Researcher: The target is a transposase IS200-like domain-containing protein: MHVHLVFVTKYRRGVFDDEMLTRCEKIMRKVCEDFEAELKEFNGERDHVHLLINYPPKIAVSKLVNSLKGVSARRIRQEFTGRINRATMHGHLWSPSYFSASCGGAPLAIVRQYIEQQKRPL

The starting nanobody is: QGQLVESGGGLVQPGGSLRLSCADAGDTFSNFIMAWYRQAPGKERELVARIFGEDLTTYADFVKGRFTISRDNAKSTLYLQMNSLKPEDTAMYYCAREEYTGGKKVYWGQGTRVTVSA

Predicted complex (target, then binder):
Amino acid sequence: MHVHLVFVTKYRRGVFDDEMLTRCEKIMRKVCEDFEAELKEFNGERDHVHLLINYPPKIAVSKLVNSLKGVSARRIRQEFTGRINRATMHGHLWSPSYFSASCGGAPLAIVRQYIEQQKRPL
Amino acid sequence: QGQLVESGGGLVQPGGSLRLSCADAGDTFSNFIMAWYRQAPGKERELVARIFGEDLTTYADFVKGRFTISRDNAKSTLYLQMNSLKPEDTAMYYCAREEYTGGKKVYWGQGTRVTVSA
Repeated sequence: MHVHLVFVTKYRRGVFDDEMLTRCEKIMRKVCEDFEAELKEFNGERDHVHLLINYPPKIAVSKLVNSLKGVSARRIRQEFTGRINRATMHGHLWSPSYFSASCGGAPLAIVRQYIEQQKRPL
Repeated sequence: QGQLVESGGGLVQPGGSLRLSCADAGDTFSNFIMAWYRQAPGKERELVARIFGEDLTTYADFVKGRFTISRDNAKSTLYLQMNSLKPEDTAMYYCAREEYTGGKKVYWGQGTRVTVSA
């Protein structure tokens, strides 16, 4: 099953640069693998990320989201401590809300193109 | 599918405010991606803001906290509150509904003109 997720930073703070997004993608991919899921596409901008995930029907998307947000917040703060603390004003990285949409009605290539078109920061 | 009709554009001085509205006459799907785009003369159309579902919002870097996108799903209406307007915000502003059902489709409104000048 495929899901399109969008996470935004707390208060939409401009946290990410290209290096952080690259690390965020690798961290999200590892979390997906631990859930026996596959991160099909990832992209982002300064204050949000898009994920396309193929996941087993037995997995609750809310549990996957909790792990994706929790693990990435801890790992990104560990690896970029000063920059993350300043950018988040020492608060949470992610907003508690998220967008989730099933991709079952759309061709995956179209959803991937949509995600790829997001404009990464310099 | 429904038609998107923008309103609320006009002439405003720098530092002023406008609220754009976009009525979606035919569709109230709460899982829509809705957006505002703008096009200045001689430039390509560019994203201003998106709202995913009811309240998850993202903004282009040039917005810098000056604009707020919102929606009222009961009224099938998308809003863009624009504050601290600058001359470079002068453009035609377009409402868009971005859908994946049956392929990628973007439904555009007719646009509403915003002019920011002294």

Modeller: All structures and binding changes here are predicted, not measured.

Researcher: Numbering each chain sequentially, the first candidate carries L56I and G102H. Binder Leu56, in CDR2, lies against target Val6, Val8, Tyr98 and Phe99; Gly102, in CDR3, grazes target Gly105. Do these mutations leave binding intact?

Modeller: No, they impair predicted binding, and no reliable pose emerges. Isoleucine's branching near the backbone may fit this hydrophobic patch poorly, but either mutation could be responsible.

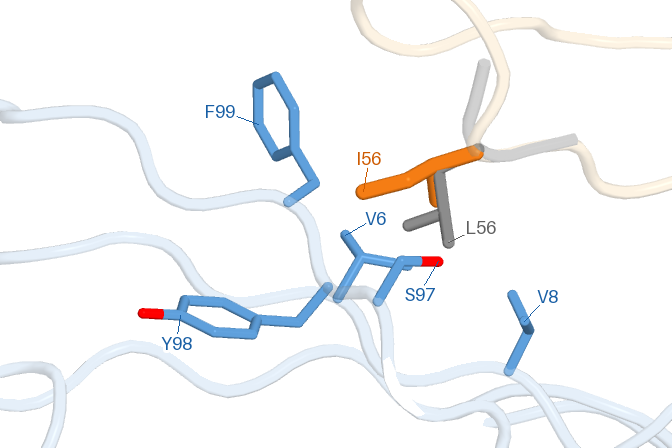
L56I overlaid on the template's pose near target Val6, Val8 and Phe99, with the old side chain gray, the new orange and target residues blue. Dashes in these pictures mark polar contacts in a single prediction; the text goes by what most predictions agree on, which may be fewer bonds.

Researcher: The starting design remains the template. Does L56F, on that same patch, weaken or strengthen binding?

Modeller: It weakens predicted binding, leaving the placement uncertain. Phenylalanine is also hydrophobic, so shape probably matters here.

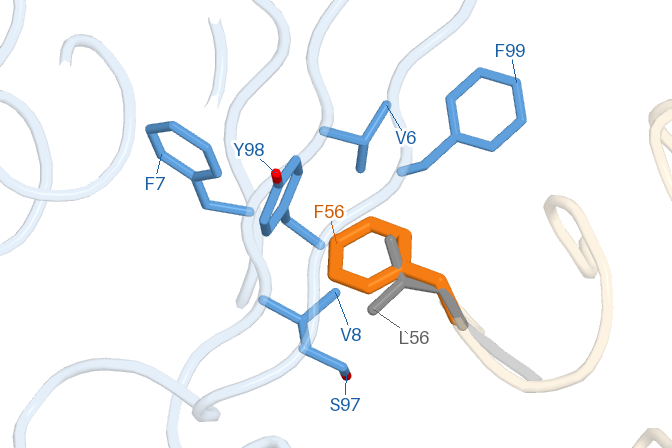
L56F overlaid on the template's pose near target Val6, Val8 and Phe99.

Researcher: CDR2's Gly53 brushes target Phe99. With G53N, would the binder hold more firmly?

Modeller: No, less firmly in the prediction, with no dependable contacts. The loop may need glycine's small size or backbone freedom.

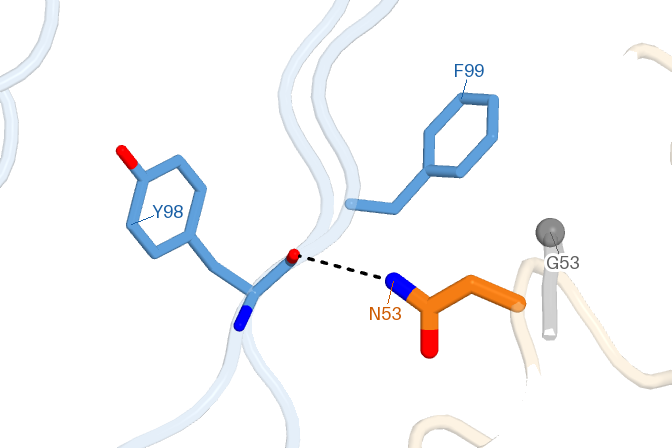
G53N beside target Tyr98 and Phe99.

Researcher: Binder Phe52 rests on target Val6, His50 and Phe99. Where does F52Y, with neighbouring G53S, stand against the template?

Modeller: Behind it in predicted binding, without a settled pose. Losing Gly53 may again be costly, though the two effects cannot be separated.

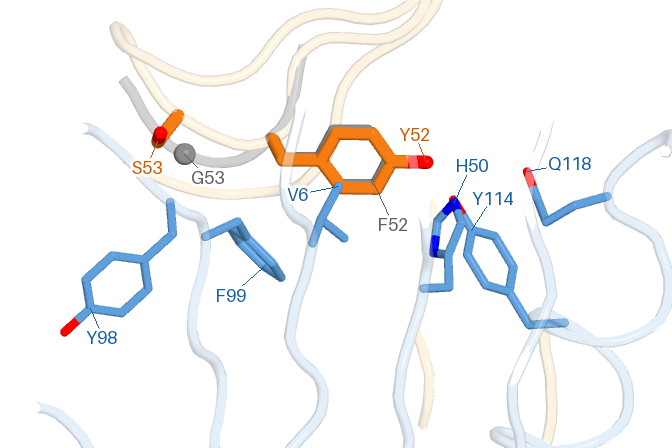
F52Y and G53S overlaid on the template's pose near target Val6, His50 and Phe99.

Researcher: In CDR3, Tyr100 contacts target Ala106, Val111 and Tyr114, while Gly103 skims target Pro107 and Ile110. Is Y100P with G103P favourable or unfavourable?

Modeller: Favourable for predicted binding, so this becomes the template. Pro100 keeps target Val111 and Tyr114, while Pro103 makes no lasting contact. Binder Thr101 gains target Cys103 and Ala106, and binder Lys105 replaces Lys104 against target Ile110. Proline restricts the backbone, which may hold CDR3 in a suitable shape.

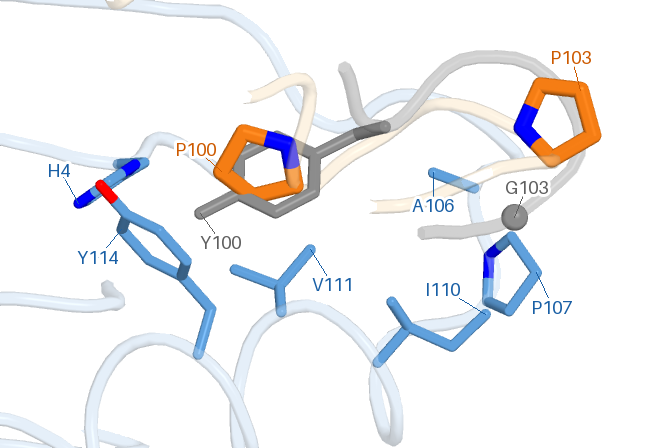
Y100P and G103P near target Ile110, Val111 and Tyr114.

Researcher: What do Y59R and T101V do to the complex's strength? CDR2's Tyr59 leans on target Arg12, and Thr101 has those new contacts.

Modeller: They are predicted to weaken it, and the pose is unresolved. Arginine could repel target Arg12, while valine removes a possibly useful hydroxyl.

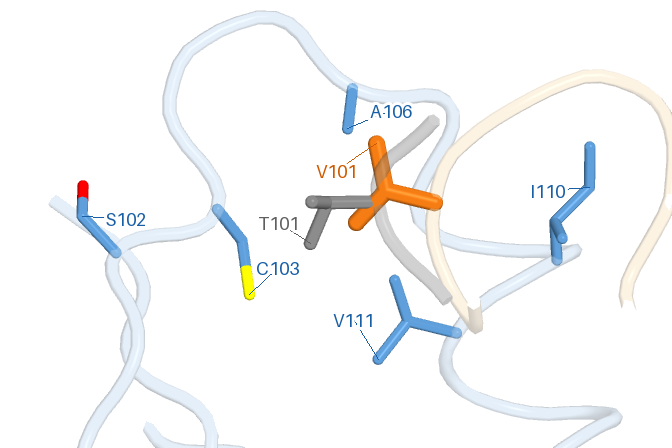
T101V near target Cys103 and Ala106.

Researcher: CDR3's Glu98 touches and hydrogen-bonds to target Tyr114. Does E98Y, with G53M beside target Phe99, leave binding intact?

Modeller: No, predicted binding suffers greatly, with no trustworthy placement. Losing the carboxylate's hydrogen bond and crowding the glycine site are both plausible causes.

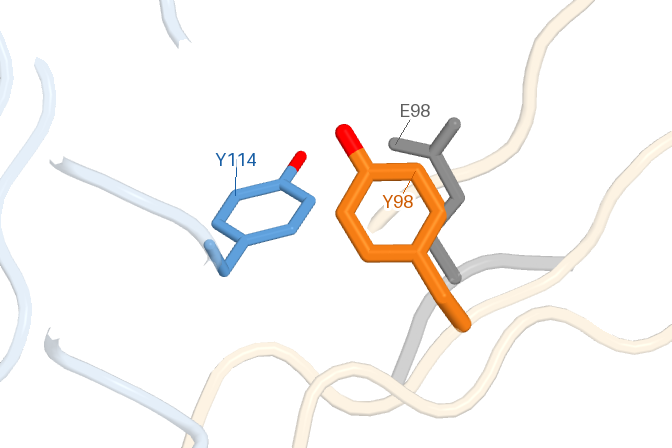
E98Y overlaid on the template's pose beside target Tyr114.

Researcher: Do L56F and T101Q together weaken or strengthen binding? Leu56 covers the target's hydrophobic patch, and Thr101 meets target Cys103 and Ala106.

Modeller: They sharply weaken predicted binding, and the new contacts are uncertain. L56F was already unfavourable alone; the longer glutamine may add a second poor fit.

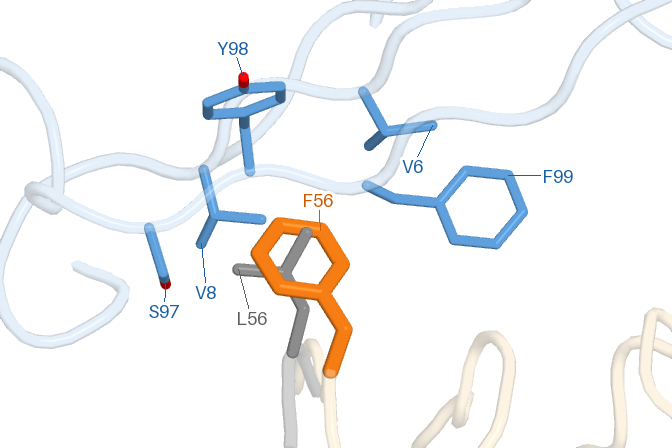
L56F near target Val6, Val8, Tyr98 and Phe99.

Researcher: Binder Pro103 has no stable partner. With P103G, would the binder hold more firmly?

Modeller: Yes, more firmly as modelled, making this the template. Gly103 lightly touches target Ala106, Pro107 and Ile110. Binder Thr101 trades target Ala106 for Ala101 and Ser102, and binder Lys105 leaves target Ile110. Glycine's flexibility may let the loop settle against the target strand. Only Y100P now differs from the start, so that mutation is favourable by itself.

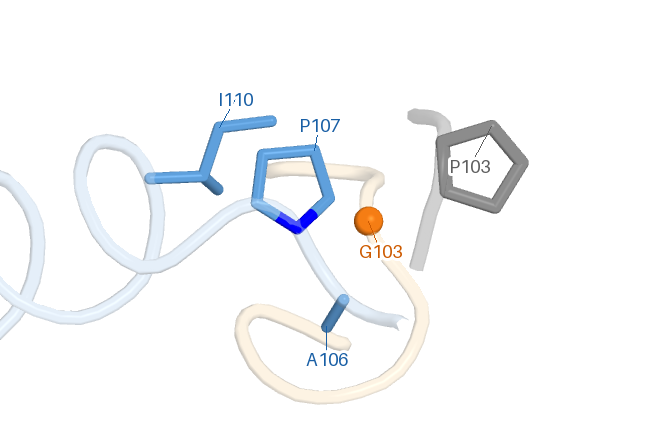
P103G near target Ala106, Pro107 and Ile110.

Researcher: CDR2's Thr58 sits against target His48. Where does T58Q stand relative to the template?

Modeller: Far behind in predicted binding. No clear pose explains why, but glutamine may be too long for a site that accommodates threonine.

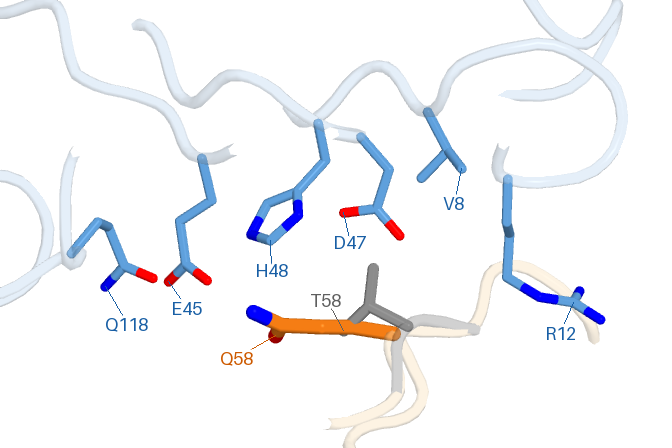
T58Q overlaid on the template's pose near target Arg12 and His48.

Researcher: Binder Pro100 rests on target Val111 and Tyr114, and Gly103 brushes target Ala106, Pro107 and Ile110. Is P100L with G103Y favourable or unfavourable?

Modeller: Strongly unfavourable in the prediction. Leu100 keeps only target Tyr114, and Tyr103 just reaches target Ile110. Binder Ile33 loses target Phe99, and Thr101 loses target Ala101 and Ser102, although binder Asp61 gains a salt bridge to target Arg46. The larger residues probably reshape CDR3.

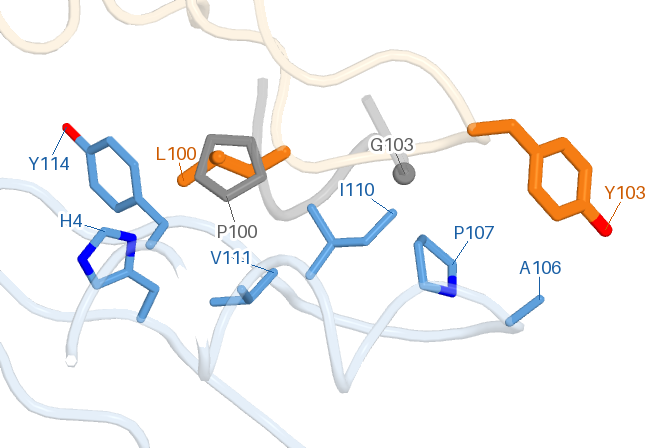
P100L and G103Y near target Ile110, Val111 and Tyr114.

Researcher: What does P100M, at that same contact with the target helix, do to the complex?

Modeller: It greatly weakens the modelled complex, leaving no credible pose. A flexible hydrophobic chain apparently cannot replace proline's compact ring.

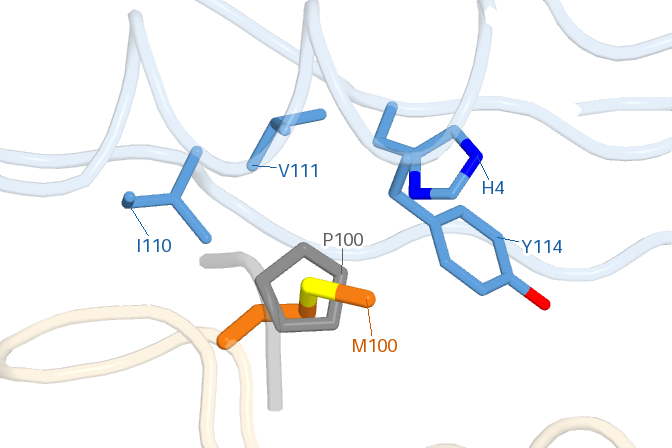
P100M near target Val111 and Tyr114.

Researcher: CDR2's Arg50 hydrogen-bonds to target Tyr114 and Gln118. Does R50L, with G103E at the glycine skimming target Pro107 and Ile110, leave binding intact?

Modeller: No, predicted binding falls steeply, and the arrangement is unclear. Leucine's side chain cannot make those bonds, and glutamate brings charge near nonpolar residues; either could hurt.

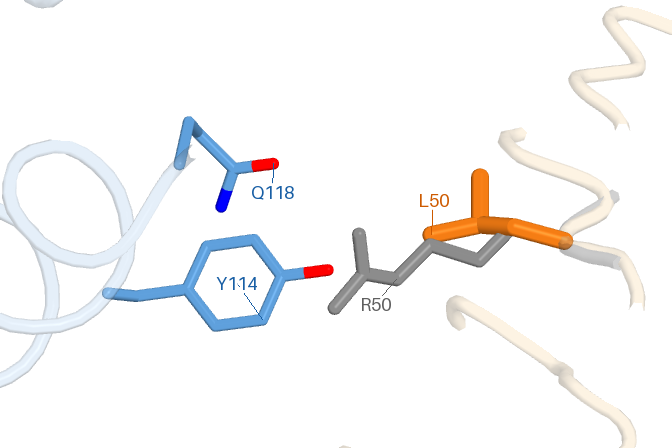
R50L overlaid on the template's pose near target Tyr114 and Gln118.

Researcher: Does P100L alone, replacing the proline against target Val111 and Tyr114, weaken or strengthen binding?

Modeller: It weakens predicted binding. Leu100 keeps target Tyr114 but loses Val111, and binder Thr101 loses target Ala101, Ser102 and Cys103. Binder Phe32 and Arg50 gain packing against target Phe99 and Tyr114, respectively, without compensating. Proline seems to position its neighbour as well as itself.

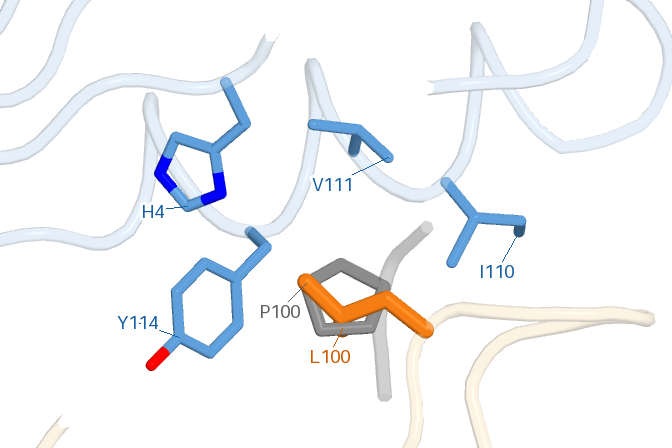
P100L near target Val111 and Tyr114.

Researcher: Binder Leu56 covers the hydrophobic patch, and Thr101 contacts target His4, Ala101, Ser102 and Cys103. With L56R and T101S, would the binder hold more firmly?

Modeller: No, it is expected to hold far less firmly, and cannot be placed reliably. Burying arginine's charge against target Val6 and Val8 is a likely cost, though serine's share is unknown.

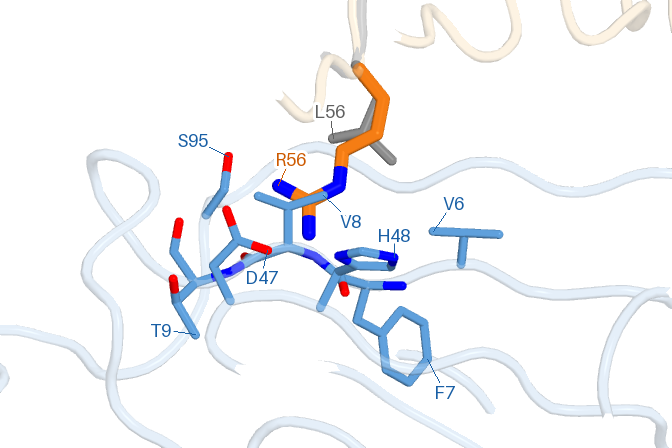
L56R overlaid on the template's pose near target Val6, Val8 and His48.

Researcher: Where does P100F with T101S stand? The original residues meet the target helix and the stretch around target Ser102, respectively.

Modeller: Far behind the template in predicted binding, with contacts undetermined. Phenylalanine may disturb the loop as other replacements for Pro100 seem to, but its effect is not isolated.

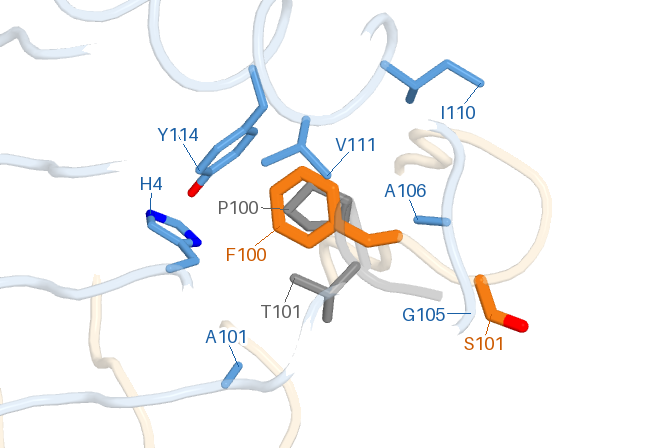
P100F and T101S near target His4, Ala101, Val111 and Tyr114.

Researcher: Is F52Y with T101S favourable or unfavourable? Phe52 contacts target Val6, His50 and Phe99, and Thr101 contacts target His4 and Ala101 through Cys103.

Modeller: Favourable for predicted binding, and both mutations are kept. Tyr52 preserves the ring's contacts and adds a hydrogen bond to target His50. Ser101 retains only target Cys103, while binder Asp61 gains a salt bridge to target Arg46. The hydrogen bond may explain the gain, but neither mutation appears alone. The earlier loss with F52Y may reflect G53S or the different template.

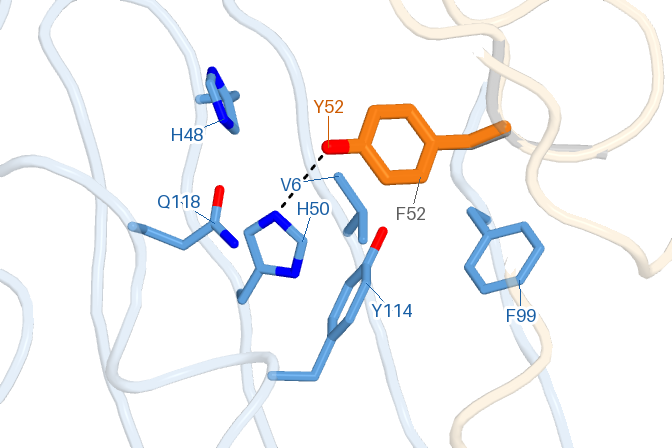
F52Y near target Val6, His50 and Phe99.

Researcher: Which design is best overall?

Modeller: The one carrying F52Y, Y100P and T101S: QGQLVESGGGLVQPGGSLRLSCADAGDTFSNFIMAWYRQAPGKERELVARIYGEDLTTYADFVKGRFTISRDNAKSTLYLQMNSLKPEDTAMYYCAREEPSGGKKVYWGQGTRVTVSA

It is predicted to bind far better than the start, with moderate confidence in its interface.

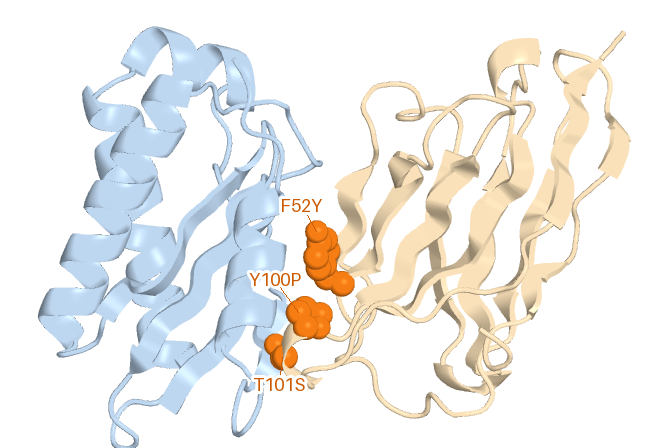
The final complex, with the target pale blue, the binder pale orange and side chains changed from the start as orange spheres.

Researcher: What does this target want from a binder?

Modeller: The predictions favour CDR2 covering the target's strands: leucine at 56 on the hydrophobic patch, compact threonine at 58 against target His48, and an aromatic ring at 52, where tyrosine can hydrogen-bond to target His50. At the target helix, they favour proline at binder position 100, with binder Arg50 and Glu98 hydrogen-bonding to target Tyr114 and CDR1's Ile33 lying against it.

The best model also has small Ser101 on target Cys103, binder Thr57 and Tyr59 engaging target Arg12, and framework Asp61 pairing with target Arg46.

The predictions favour keeping glycine at binder positions 53 and 103. They argue against bulk or charge at 56, a longer side chain at 58 and replacing Pro100. Removing the polar groups at 50 or 98 also looks costly, though that evidence comes only from paired mutations.